User: What is the target, and where does the binder sit?

Reply: It is a bacterial TIR domain-containing protein. A 94-residue minibinder lays its first and fourth helices against a site made of helices and loops. All structures and outcomes here come from computational prediction, not measurement.

User: The target sequence is: MCIAAFGSSAPPEEGKWRVARLNVFVSFEFDKDENLRGSFYAQAKRHTRHRIGDYSLSEAYKAREWKAKAKAAIRRCDAVVVLIGEDTHNAPGVRTEVDIAQSLGKPILQVRPQKRSYPGLHWLDDPIPWKWERIEDWLDEL

The starting binder is: SEVRSQLLSIYFTLLYLIEKSDNPKFAKVAAKIASKLSKVINGGLSSSEILKKAKALKKEFKKAKKKHPDKLEQSIELVIDEFEEAILLLEKAQ

A model of the two together, with the target as the first chain:
């Protein structure tokens, strides 16, 4: 199987011979890390064996029903991925989304850009580097 | 392979940059780099040939970053990080 068909409209298939697709909620600090989220989803759509849905609600953090919407979205997901930027460990929206995920028993992965030492949320398992081999290995174990 | 995974991540992030950039000159150079990278990934090249081309593409990209500033700073830095990791893996393979 070769992903090398970049000139085609069909990168690696999520087809019948792959495991079932997973819904993944991505939590990030919207004001600072939105383009990391954009990069994550661009890579996921074209690169990964799993369906990763954009359920982020950080821009809606100030909306009146934001917390209920976040909970509904996370409930429909199989896992939560937190993208670790410079200030993510202090982001109230991220903290709330992680708290919701923990209350619903959802697995949580922290992913940090390579060559960065940004702190993760200290009560979660340590962040892994932003390498799709590592991310997909984690997803495979769910 | 891990090298191939890094090169693919670079390629897809370049596609994101091309789509979302608000600087057409940056987007044009990113598109040229993406096209060249696609040929490197698909070209059946030796490891040493891939290494030489990856170094050249990283240099082109850093030049584009300097010459044509763009708002997507974190994704631009991600591309540089991914080039550096791919080059490191290729150097180990020599």
């Amino acid at each position: 199987m070769c992903i090398a068909a970049f000139g085609s409209s069909a990168p690696p298939e999520e087809g019948k011979w792959r495991v079932a697709r997973l819904n993944v909620f991505v939590s990030f600090e919207f004001d600072k890390d939105e383009n990391l989220r954009g990069s994550f989803y661009a890579q996921a759509k074209r690169h990964t064996r799993h369906r990763i849905g954009d359920y982020s609600l950080s821009e809606a953090y100030k909306a009146r029903e934001w917390k209920a919407k976040a909970k509904a979205a996370i409930r429909r997901c199989d896992a939560v991925v937190v993208l670790i930027g410079e200030d993510t460990h202090n982001a109230p929206g991220v903290r709330t989304e992680v708290d919701i995920a923990q209350s619903l028993g959802k697995p949580i992965l922290q992913v940090r850009p390579q060559k960065r030492s940004y702190p993760g949320l200290h009560w979660l398992d340590d962040p892994i580097p932003w390498k799709w081999e590592r991310i997909e290995d984690w997803l495979d174990e769910l | 392979s891990e090298v191939r995974s890094q090169l693919l991540s670079i390629y897809f992030t370049l596609l994101y940059l091309i789509e979302k950039s608000d600087n057409p000159k940056f987007a044009k150079v990113a598109a040229k780099i993406a096209s060249k990278l696609s040929k490197v990934i698909n070209g059946g090249l030796s490891s040493s040939e891939i290494l030489k081309k990856a170094k050249a593409l990283k240099k082109e990209f850093k030049k584009a970053k300097k010459k044509h500033p763009d708002k997507l700073e974190q994704s631009i830095e991600l591309v540089i990080d991914e080039f550096e990791e791919a080059i490191l893996l290729l150097e180990k393979a020599q």

Binder L78, in helix 4, rests against target W130. Rank L78->I against the start: which binds more strongly?

Reply: The start is predicted to bind more strongly. The variant has no reliable placement on the target. Isoleucine branches nearer the backbone, which may fit poorly beside W130.

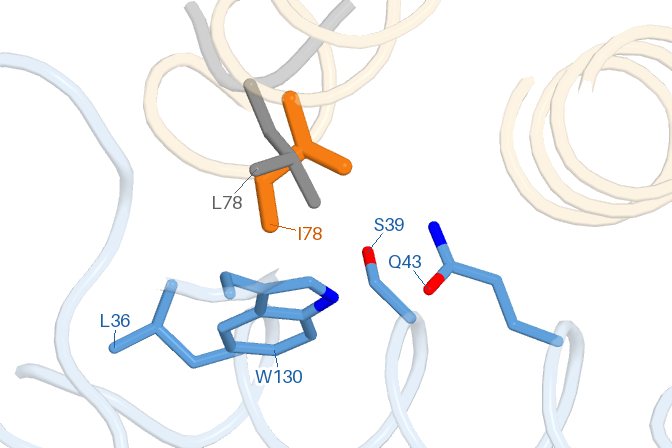
L78->I, with the old side chain gray, the new one orange, and target L36, S39, Q43 and W130 blue. Only one of the repeated predictions is pictured each time, with dashes for its possible hydrogen bonds; some don't hold up in repeat predictions, and the text doesn't count them.

User: Binder R4 has no steady target contact, while E82 hydrogen-bonds to target Q43. Say whether R4->F with E82->T raises binding.

Reply: It doesn't; predicted binding falls. The bound arrangement is uncertain, and neither substitution can be blamed alone.

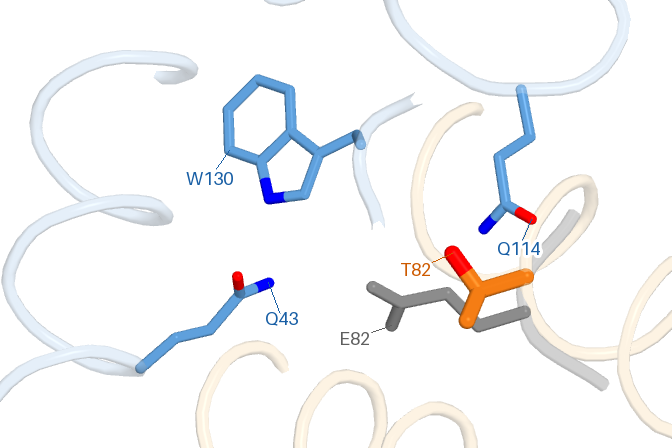
E82->T with target Q43, Q114 and W130.

User: Binder L72, in a loop, only grazes target N35. True or false: L72->N leaves binding about equal?

Reply: False; it is predicted to bind far better and becomes the working design. N72 hydrogen-bonds to target N35, suggesting that an amide suits this polar neighbor better than a hydrocarbon. Other contacts shift too, including new hydrogen bonds from binder S5 to target H47.

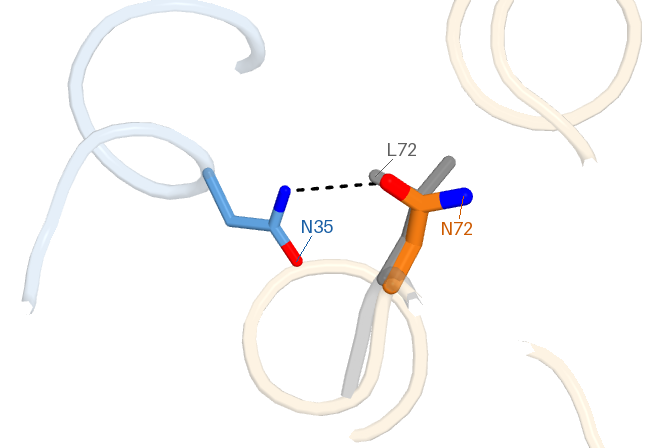
L72->N with target N35.

User: Binder L78 now lies against target P113 and W130. Does L78->Y push affinity up or down?

Reply: Far down, in the prediction. No dependable bound structure emerges; the aromatic ring may be too bulky for this space.

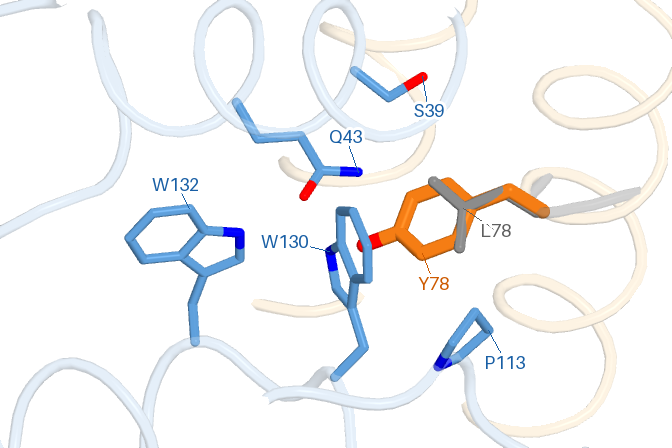
L78->Y laid onto the earlier design's pose, with target S39, Q43, P113, W130 and W132.

User: Binder S9, in helix 1, touches target Q43 and hydrogen-bonds to H47. Does S9->L undermine the working design?

Reply: Yes, modelled binding weakens. Leucine contacts target Q43 and W132, but both binder S5 and position 9 lose their hydrogen bonds to H47. The added packing apparently fails to compensate.

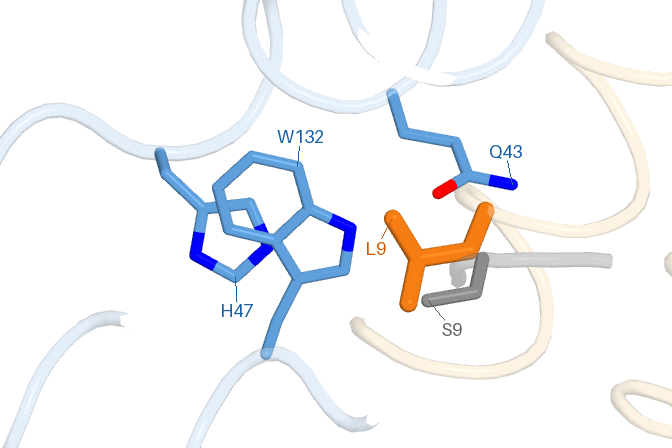
S9->L with target Q43, H47 and W132.

User: Back at the binder leucine beside target P113 and W130, which binds more strongly, L78->V or the working design?

Reply: The working design, by a wide predicted margin. The variant cannot be placed with confidence. Valine may be too short to fill leucine's space, and it is less favorable in a helix.

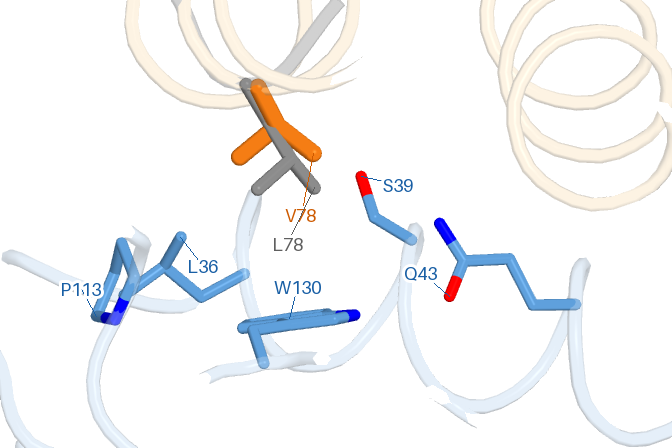
L78->V with target L36, S39, Q43, P113 and W130.

User: Binder L8, in helix 1, just brushes target H47. Does L8->D raise binding?

Reply: It does, greatly, in the prediction, and D8 joins N72 in the working design. Aspartate lies against target R46 and forms a salt bridge, the likely source of the gain. Binder E85 also pairs with target K115, while binder S5 loses its bonds to H47.

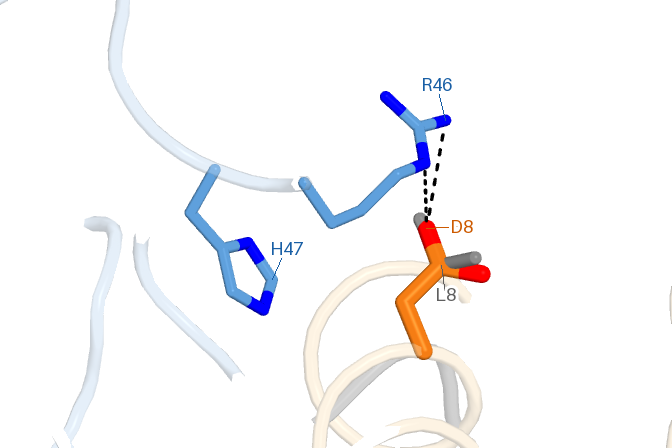
L8->D with target R46 and H47.

User: D8->E lengthens that partner of target R46. The two designs bind about equally: true or false?

Reply: False; the variant is expected to bind worse. Glutamate keeps both the packing and the salt bridge, so the contacts don't explain the drop.

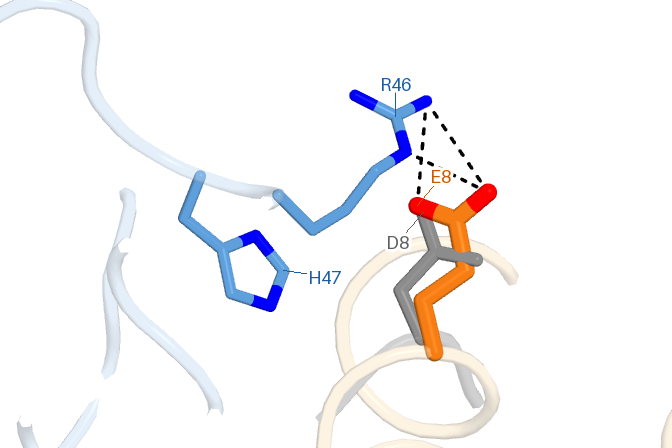
D8->E with target R46 and H47.

User: Which way does affinity move with S9->T, at the binder serine contacting target Q43 and H47?

Reply: Down, as computed. Threonine keeps both contacts, though elsewhere the binder loses links to target K131, Q114 and R116 and gains one to K115. Its branch may nudge the helix, but the cause is unclear.

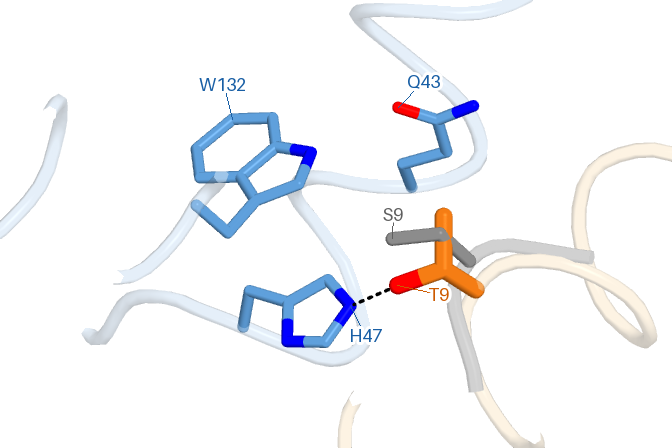
S9->T with target Q43, H47 and W132.

User: Binder Q6, in helix 1, hydrogen-bonds to target Q114. Does Q6->D undercut binding?

Reply: No, it is predicted to keep pace. A salt bridge to target K131 replaces the hydrogen bond, seemingly an even trade. The working design keeps Q6.

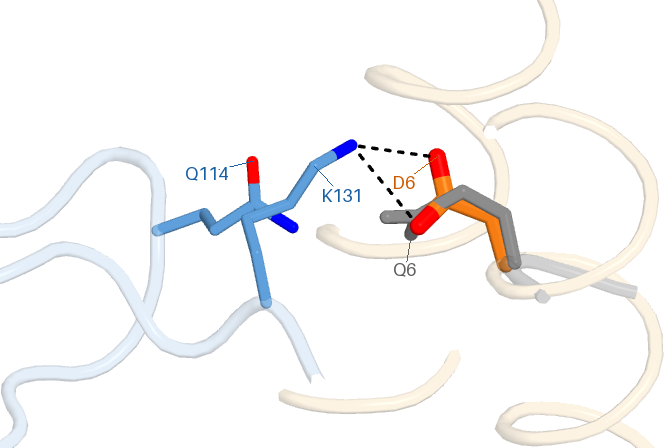
Q6->D with target Q114 and K131.

User: S9->N puts an amide in place of the serine touching target Q43 and H47. Which is stronger, this or the working design?

Reply: Neither; the predictions look equivalent, and S9 stays. Asparagine preserves both contacts, which may suffice without threonine's branch near the backbone. The same links to target K131 and Q114 vanish as with threonine, so those losses alone probably don't explain its drop.

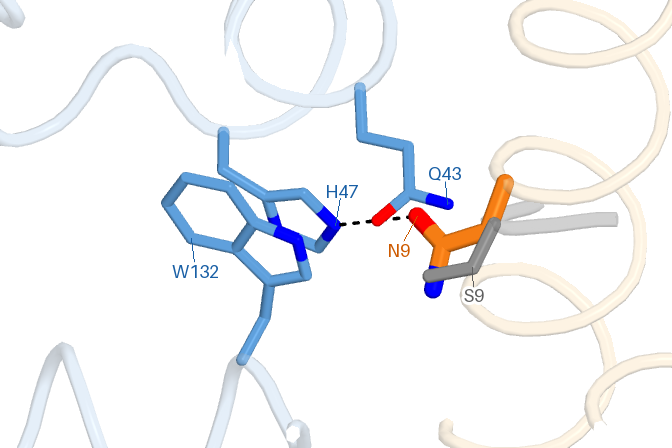
S9->N with target Q43, H47 and W132.

User: Binder D81, in helix 4, touches target K115 and forms a salt bridge with R116. Say whether D81->N improves binding.

Reply: It doesn't; predicted binding falls sharply. Asparagine still touches K115 and hydrogen-bonds to the backbone of target Q114, but the salt bridge is gone. The side chains are similar in size, so charge is probably what matters.

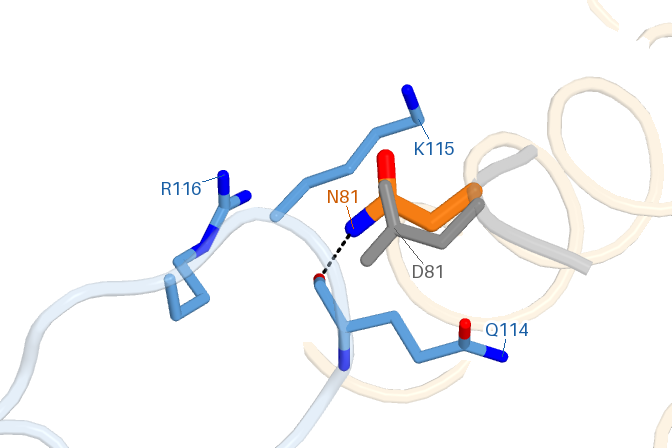
D81->N with target Q114, K115 and R116.

User: In helix 1, binder Q6 bonds to target Q114, and binder F12 rests on target A42, Q43 and R46. True or false: Q6->S with F12->M leaves binding about the same?

Reply: False; modelled binding improves, and both enter the working design. M12 keeps phenylalanine's partners, while S6 makes no steady contact. Among other shifts, binder E82 switches from target Q43 to Q114, and binder E84 pairs with target K115. Flexible methionine may fit better, or serine may free Q114, but their effects can't be separated.

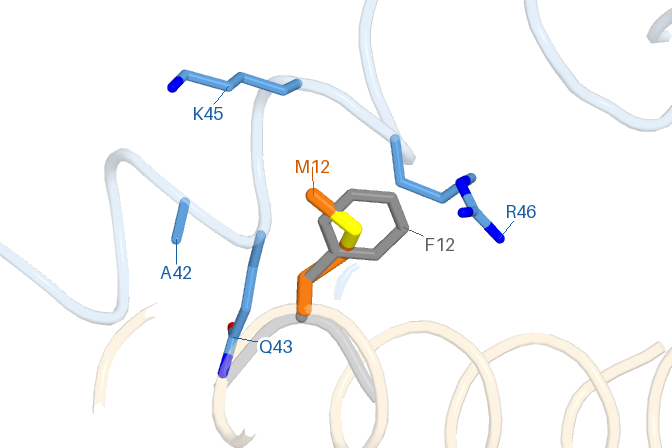
F12->M with target A42, Q43, K45 and R46.

User: Binder N72 bonds to target N35. Binder Q74, in helix 4, bonds to target D33 and, through its backbone, N35, and touches L36. Does N72->Q with Q74->Y move affinity up or down?

Reply: Steeply down, the prediction says. Q72 keeps its N35 contacts, but Y74 only skims the target, and binder Y16 loses a hydrogen bond to N35. Losing Q74's bonds is a plausible cause, though this pair doesn't isolate it.

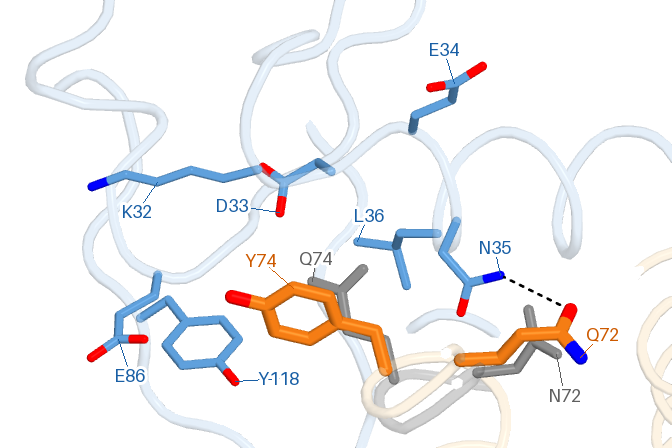
Q74->Y and N72->Q with target K32, D33, E34, N35, L36, E86 and Y118.

User: Binder S75, in helix 4, hydrogen-bonds to target N35 and S39. Does S75->V undermine the working design?

Reply: Yes, predicted binding is much weaker. Valine touches both residues but bonds to neither, and binder Y16 and Q74 lose their bonds to N35. The small hydroxyl probably helps hold this network together.

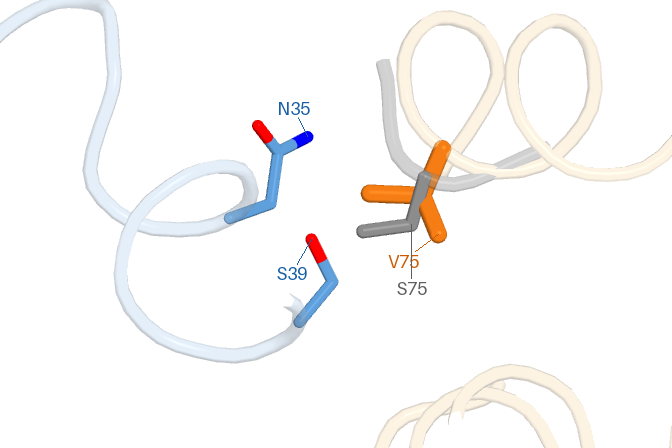
S75->V with target N35 and S39.

User: Q74->H alone replaces the glutamine contacting target D33, N35 and L36. How does it rank against the working design?

Reply: The working design is predicted to be far stronger. Histidine retains only the L36 contact, suggesting that a ring cannot reproduce glutamine's reach and hydrogen bonding.

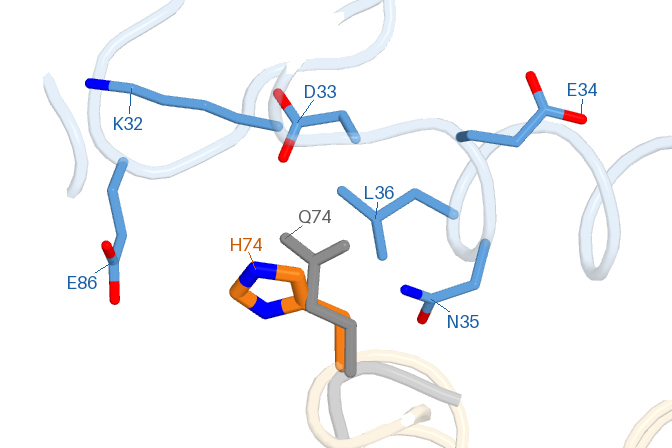
Q74->H with target K32, D33, E34, N35, L36 and E86.

User: Which design is best overall?

Reply: The one carrying L72->N, L8->D, Q6->S and F12->M. It is predicted to bind far better than the start, with a confidently modelled interface.

Its sequence is: SEVRSSLDSIYMTLLYLIEKSDNPKFAKVAAKIASKLSKVINGGLSSSEILKKAKALKKEFKKAKKKHPDKNEQSIELVIDEFEEAILLLEKAQ

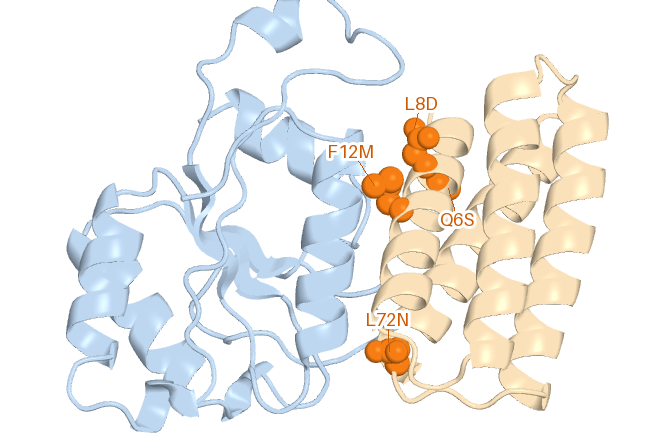
The final complex, with the target pale blue, the binder pale orange and side chains that differ from the start as orange spheres.

User: What does this target want from a binder?

Reply: The predictions favor acids facing its basic residues, especially binder D8 against target R46 and D81 against R116, with binder E84 and E85 meeting target K115 and K131. They also favor a polar network from binder Y16, N72, Q74 and S75 to target D33, N35 and S39. For packing, they favor binder L78 against target L36, P113 and W130, and accommodate M12 against target A42, Q43 and R46. Binder position 9 suits serine or asparagine, while position 6 tolerates several polar side chains.

On the binder, they argue against isoleucine, valine or tyrosine at 78, leucine or threonine at 9, rings at 74, valine at 75, a longer acid at 8, and removing the charge at 81.